# Fitting a nanobody to a Sel1 repeat protein

How do you grip a surface that mixes oily side chains with charges of both signs? This largely helical site on a bacterial Sel1 repeat family protein offers methionines and aromatic rings alongside arginines and glutamates. A binder must cover the greasy parts without stranding the charges.

Target sequence: MDAEVRQLMEQASRGHPASQRELAARFFYGRGVERSVAEATGWLVLAALGGDEGAKHLLRQLCTRNMLNIPLPRRALD

Starting nanobody: QVQLQESGGGLVQAGGSLRLSCTASGRTFSIYAMGWFRQAPGKEREFVATVTWKYGVTDYADSVKGRFTISRDNAKNTVYLQMNSLKPEDTAVYYCAALGFPGLITAESYDYWGQGTQVTVSS

Backbone model:
């Protein structure tokens, strides 16, 4: 895991929605960290619950494409 | 589905050190992160330290940074909190906690909890 992803993880854990969305992208594509759709989804859900509209949009797209393998809270898709 | 057991609490003089341990059992393959919270009498439970299971990414409350160190032993399903330079304000019940999914460093986000271990720091 590279230093930039470690910093994103610290910010995301403290509730920064933009950092959560960016961290989700890093996990989804495996950039600076081993690829994990499960972890990407987790961070994206947190960003959406924190009100990040980009994260909500991405979640809706991923659900439409059936690319998620975890249940989502209803509010994350609002 | 995950049970947590703390140990290592006790009474220590100010300036002293203690090491807490927390062992997870049950569905431990699902652990994303483990950490420590504490609650002093009449206060809300507060975040102390966390470590992600796979990546070893740590974070600390400002009040303990530089004095406390969290570490993990994945083979033993155990997390440790090394507490140095202890102060009377560190007196609290310390709870081990675990996340089964990426989450915030707040008590509301943590899924599993131990029963707590008392740490008392005397002047």
């Amino acid at each position: 895991m590279d230093a930039e992803v470690r910093q994103l993880m610290e910010q995301a854990s403290r509730g920064h929605p933009a950092s959560q969305r960016e961290l989700a992208a890093r996990f989804f594509y495996g950039r600076g960290v081993e690829r994990s759709v499960a972890e990407a989804t987790g961070w994206l859900v947190l960003a959406a619950l924190g009100g990040d509209e980009g994260a909500k949009h991405l979640l809706r797209q991923l659900c439409t494409r059936n690319m998620l393998n975890i249940p989502l809270p209803r509010r994350a898709l609002d | 589905q995950v049970q947590l057991q703390e140990s290592g609490g006790g009474l220590v003089q100010a300036g002293g050190s203690l090491r807490l341990s927390c062992t997870a059992s049950g569905r431990t393959f699902s652990i994303y992160a483990m950490g420590w919270f504490r609650q002093a009498p009449g206060k809300e439970r507060e975040f102390v330290a966390t470590v992600t299971w796979k990546y070893g990414v740590t974070d600390y409350a400002d009040s303990v940074k530089g004095r406390f160190t969290i570490s993990r032993d994945n083979a033993k399903n155990t997390v440790y909190l090394q507490m140095n330079s202890l102060k009377p304000e560190d007196t609290a019940v310390y709870y081990c906690a675990a996340l089964g999914f990426p989450g915030l460093i707040t008590a509301e986000s943590y899924d599993y909890w131990g029963q707590g271990t008392q740490v008392t720091v005397s002047s």

None of these effects has been tested in a lab; structures and outcomes alike are model predictions. Residues are numbered sequentially along each chain, not by an antibody scheme. Every swap is made in the nanobody and judged against the template, meaning the best design so far.

## 1. T52W

Q: Thr52, in CDR2, has no steady contact with the target. Would T52W be expected to loosen the grip?

A: Yes, the predicted grip loosens, and the variant has no reliable pose. Tryptophan's bulk may be hard to accommodate in this template.

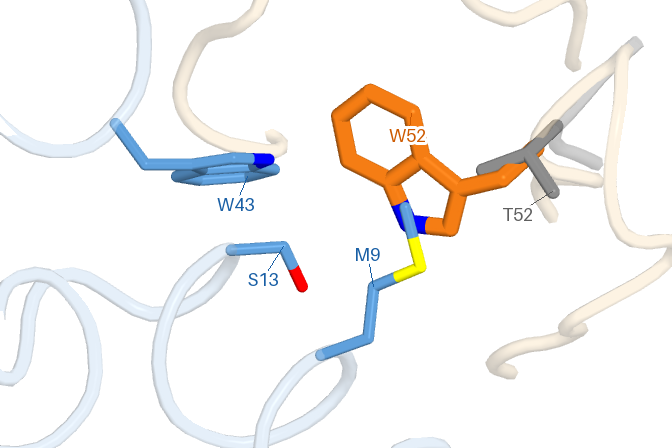
T52W near target Met9, Ser13 and Trp43, with the old side chain gray, the new one orange and target residues blue. Throughout, dashed lines are the polar contacts of just the one model drawn; the text counts only contacts that most of the models share.

## 2. G56D

Q: Gly56, in CDR2, only grazes target Arg6. What does G56D do to the modelled strength of the complex?

A: It strengthens it, and G56D joins the template. Asp56 makes no steady target contact, and binder Tyr32 loses its hold on target Glu39, so the contacts don't explain the gain.

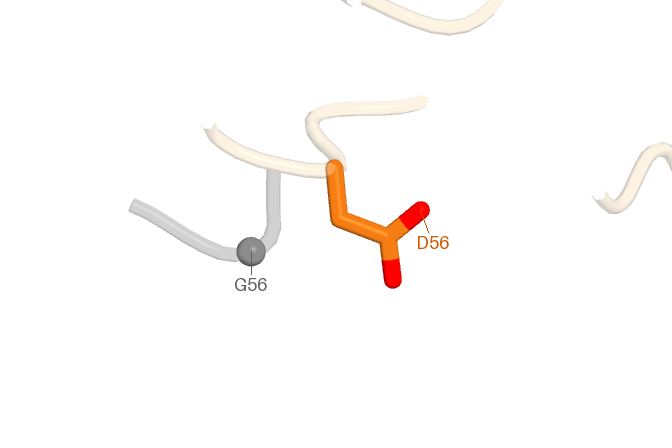
G56D, with no target residue close enough to draw.

## 3. A33R

Q: Ala33, in CDR1, rests against target Ser13. With A33R, is the binder predicted to hold on more firmly?

A: Yes, much more firmly, and A33R is kept. Arg33 hydrogen-bonds to Ser13, while binder Tyr32 regains target Glu39 and adds a hydrogen bond to target Trp43. The long polar side chain may help both directly and by settling its neighbor.

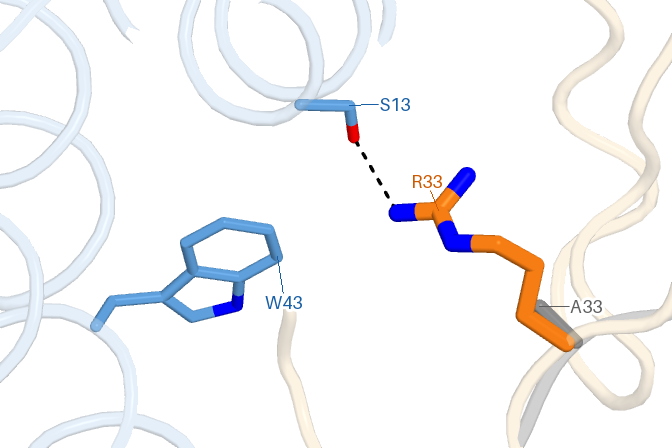
A33R near target Ser13 and Trp43, with the old binder laid onto the new pose.

## 4. L104I

Q: Leu104, in CDR3, brushes target Ala12, Ser13, Gly15 and Gln20. Assume L104I is introduced: is binding predicted to drop?

A: Yes, sharply, even though Ile104 packs against Ser13. Isoleucine branches closer to the backbone than leucine, which may strain the loop.

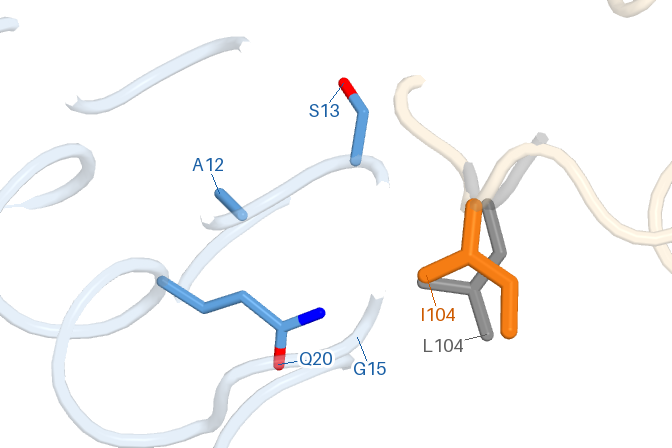
L104I near target Ala12, Ser13, Gly15 and Gln20.

## 5. G103A

Q: Gly103, in CDR3, lightly touches target Ser13, Trp43 and Leu46. Is G103A favorable or unfavorable for predicted binding?

A: Strongly unfavorable. Ala103 has the same light contacts, so they offer no explanation. The loop may need glycine's small size or its backbone freedom.

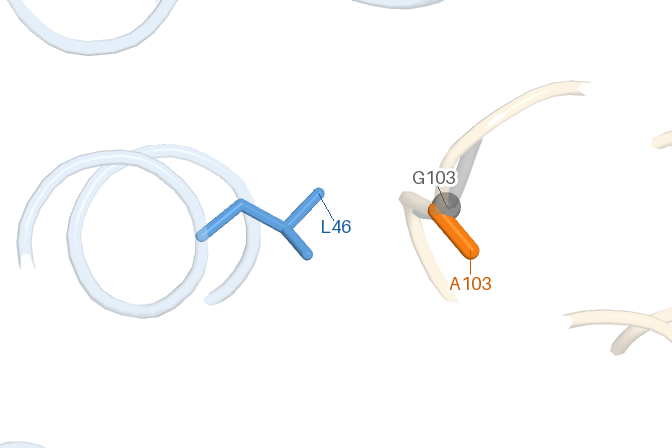
G103A near target Leu46.

## 6. Y55I

Q: Tyr55, in CDR2, packs against target Met1, Met9, Phe27, Val33 and Glu39, with a hydrogen bond to Glu39 and a backbone one to Arg6. Is Y55I a predicted improvement on the template?

A: No, it is a big step backward, with no dependable pose. Isoleucine is greasy, but probably cannot replace a broad ring tipped with a hydroxyl.

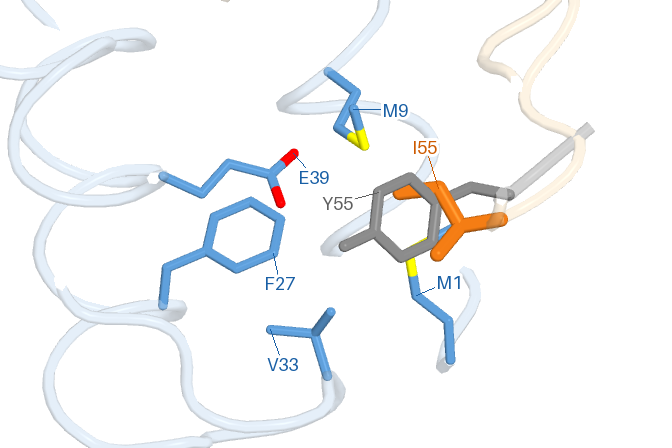
Y55I near target Met1, Met9, Phe27, Val33 and Glu39.

## 7. D59Y

Q: Asp59, in CDR2, forms a salt bridge with target Arg14. Would D59Y be expected to loosen the grip?

A: Yes, the predicted grip loosens greatly. Tyr59 hydrogen-bonds to Arg14 and lies against it, but binder Tyr60 and Ile105 both lose their contacts with that arginine. The charge pair likely positions Arg14 for all three residues.

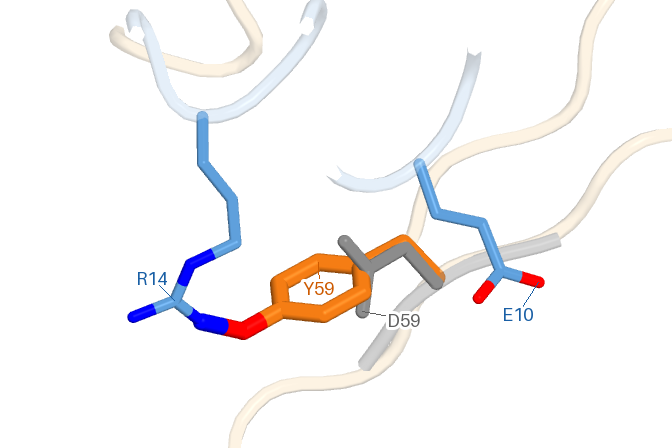
D59Y near target Glu10 and Arg14.

## 8. Y32N

Q: Tyr32, in CDR1, packs against and hydrogen-bonds to target Glu39 and Trp43. What does Y32N do to the modelled strength of the complex?

A: It weakens it. Asn32 keeps only the bond to Glu39. Binder Pro102 gains contact with that glutamate, but binder Tyr55 lets go of it. Asparagine seems too short to serve both target residues.

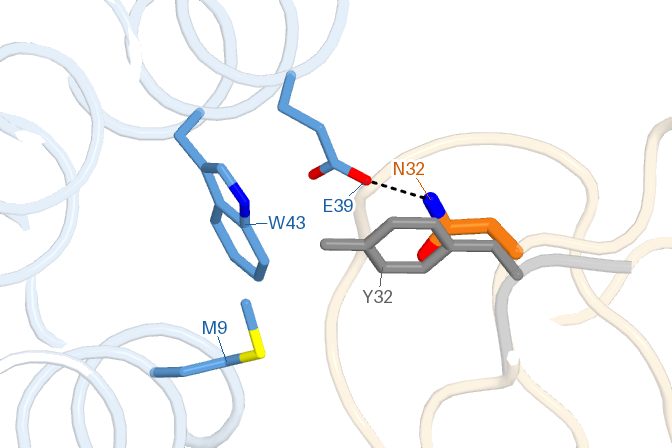
Y32N near target Met9, Glu39 and Trp43.

## 9. T58Q

Q: Thr58, in CDR2, skims target Glu10. With T58Q, is the binder predicted to hold on more firmly?

A: No, about as firmly as before, so the template stands. Gln58 also just skims Glu10, suggesting a peripheral position.

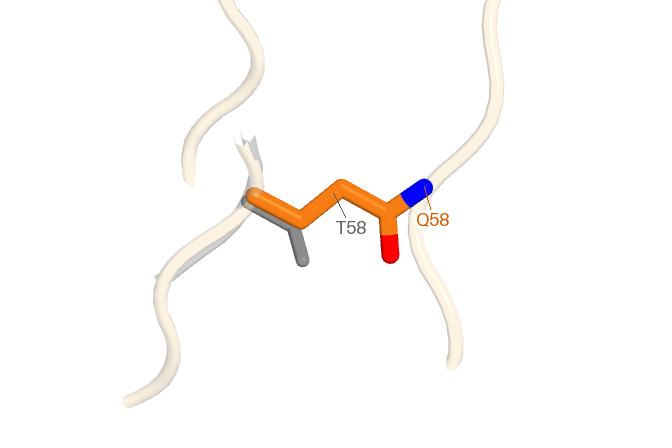
T58Q, with no target residue close enough to draw.

## 10. P102R

Q: Pro102, in CDR3, sits against target Gly42 and Trp43. Assume P102R is introduced: is binding predicted to drop?

A: Yes, steeply, and no convincing pose emerges. Glycine leaves a helix surface exposed to close approach, which probably suits a compact ring better than a long, charged chain.

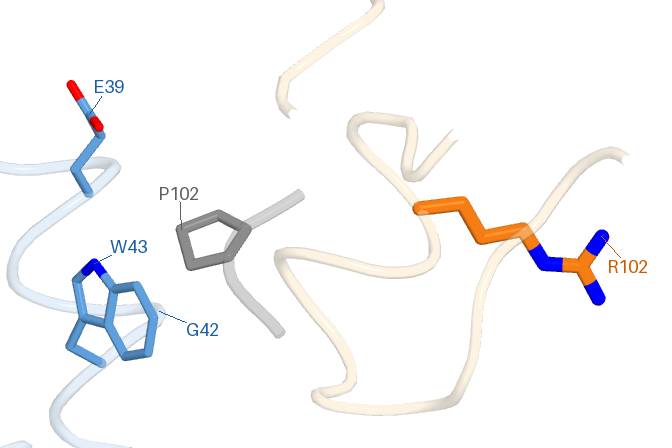
P102R near target Glu39, Gly42 and Trp43, with the variant laid onto the earlier design's pose.

## 11. Y55K

Q: Tyr55 spans the target's hydrophobic patch around Met9 and Phe27 and bonds to Glu39. Is Y55K favorable or unfavorable for predicted binding?

A: Strongly unfavorable, with no trustworthy pose. Lysine could in principle pair with Glu39, but like isoleucine it lacks the ring that this patch appears to need.

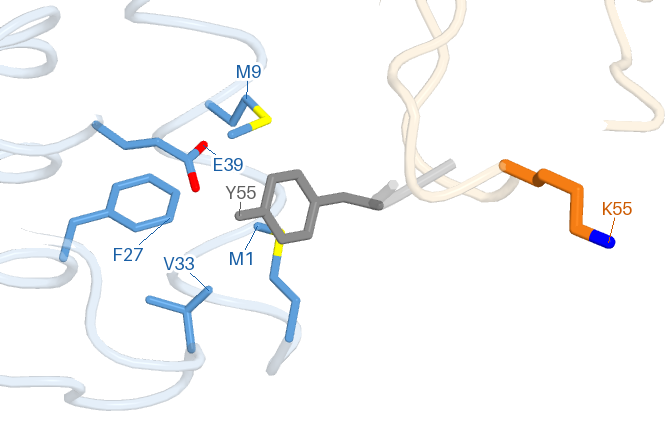
Y55K near target Met1, Met9, Phe27, Val33 and Glu39, with the variant laid onto the earlier design's pose.

## 12. Y32M

Q: Tyr32 supplies both packing and hydrogen bonds to target Glu39 and Trp43. Is Y32M a predicted improvement on the template?

A: No, it is a large step backward. Met32 only packs against Glu39. Asparagine kept one hydrogen bond and cost less, which suggests that polar contact matters here.

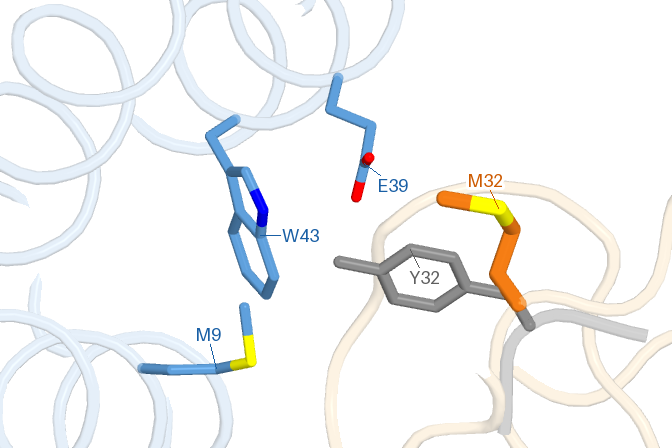
Y32M near target Met9, Glu39 and Trp43.

## 13. D56S

Q: In the current template, Asp56 makes a backbone hydrogen bond to target Arg6. Would D56S be expected to loosen the grip?

A: Yes, the predicted grip loosens. Ser56 merely grazes Arg6, as glycine did. Aspartate may favor a useful loop shape, or be drawn toward the arginine's charge.

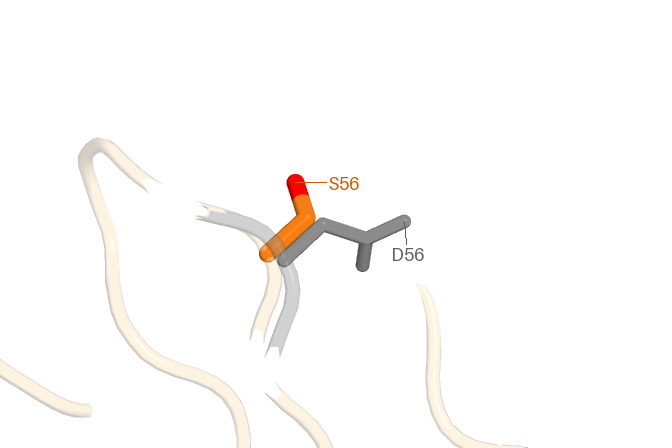
D56S, with no target residue close enough to draw.

## 14. T52W

Q: Thr52 now packs against target Met9. What does T52W do to the modelled strength of this complex?

A: It strengthens it, and T52W joins the template. Trp52 covers target Met9 and Ser13, and that packing apparently outweighs some costs: binder Arg33 loses its bond to Ser13, binder Tyr55 loses its backbone bond to target Arg6, and binder Asp59 nears the like-charged target Glu10.

The same swap hurt the starting design. G56D and A33R have both arrived since, and neither can be singled out for the reversal.

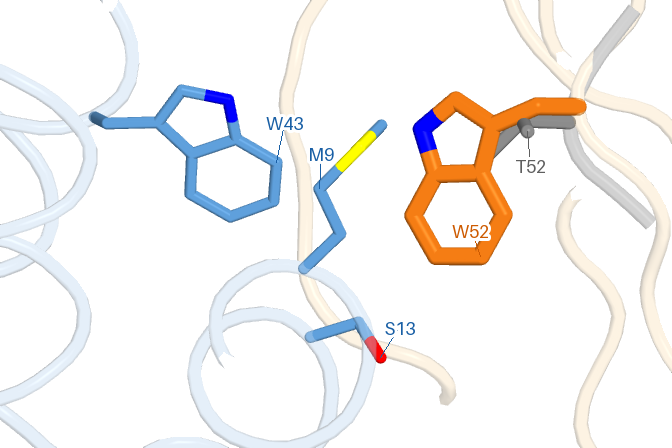
T52W near target Met9, Ser13 and Trp43.

## 15. Y32N

Q: Tyr32 still hydrogen-bonds to target Glu39 and Trp43, and packs against Glu39. With Y32N in this template, is the binder predicted to hold on more firmly?

A: No, less firmly. Asn32 again bonds only to Glu39. Binder Arg33 picks up target Ser13 and Trp43, but binder Trp52 slips off Ser13, and binder Tyr55 trades Glu39 for the backbone of target Glu34. The rearrangement seemingly cannot make up for the missing tyrosine.

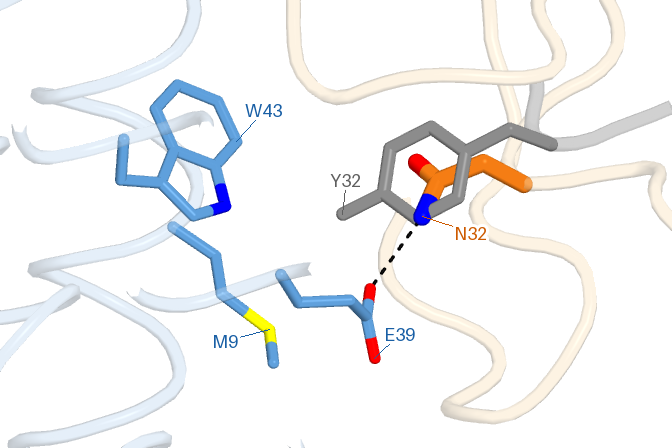
Y32N near target Met9, Glu39 and Trp43.

## 16. G103Y

Q: Gly103 remains in faint contact with target Ser13, Trp43 and Leu46. Assume G103Y is introduced: is binding predicted to drop?

A: Yes, heavily, and the pose becomes uncertain. Together with the alanine result, this suggests little tolerance for a side chain here.

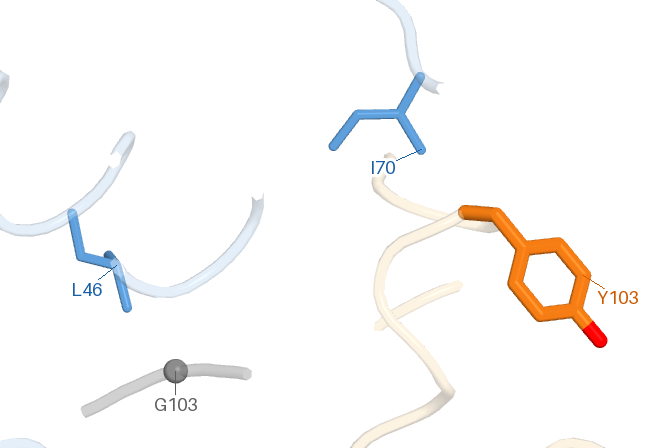
G103Y near target Leu46 and Ile70, with the variant laid onto the earlier design's pose.

## What this target wants

The best design is A33R/T52W/G56D. Its predicted binding is far better than the start's, and its modelled interface is moderately confident.

Final nanobody: QVQLQESGGGLVQAGGSLRLSCTASGRTFSIYRMGWFRQAPGKEREFVATVWWKYDVTDYADSVKGRFTISRDNAKNTVYLQMNSLKPEDTAVYYCAALGFPGLITAESYDYWGQGTQVTVSS

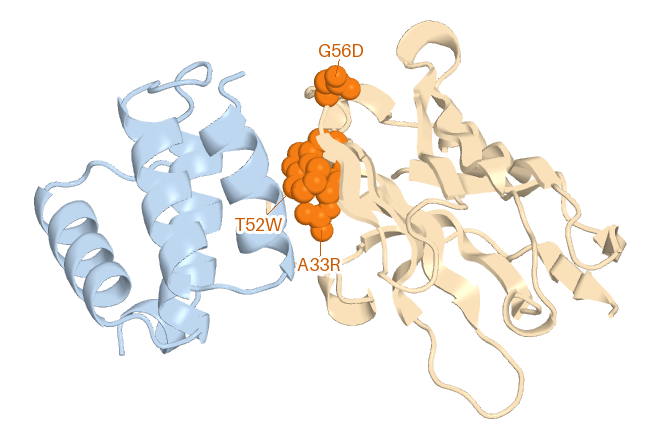
The final complex, target pale blue and binder pale orange, with side chains changed from the start as orange spheres.

The predictions favor tyrosines at binder positions 32 and 55, combining ring packing with hydrogen bonds to target Glu39. They favor Asp59 opposite target Arg14, Asp56 near target Arg6, and arginine at binder position 33, although that residue ends without a steady contact. With Arg33 and Asp56 present, Trp52 adds useful cover over target Met9 and Ser13.

In CDR3, they favor compact Pro102 against target Gly42 and Trp43, followed by Gly103 and Leu104. Binder Val57, Tyr60, Phe101 and Ile105 also make contacts but were never varied.

The models argue against replacing either tyrosine with a nonaromatic residue, giving up the Arg14 salt bridge, or adding bulk or near-backbone branching along binder positions 102 to 104.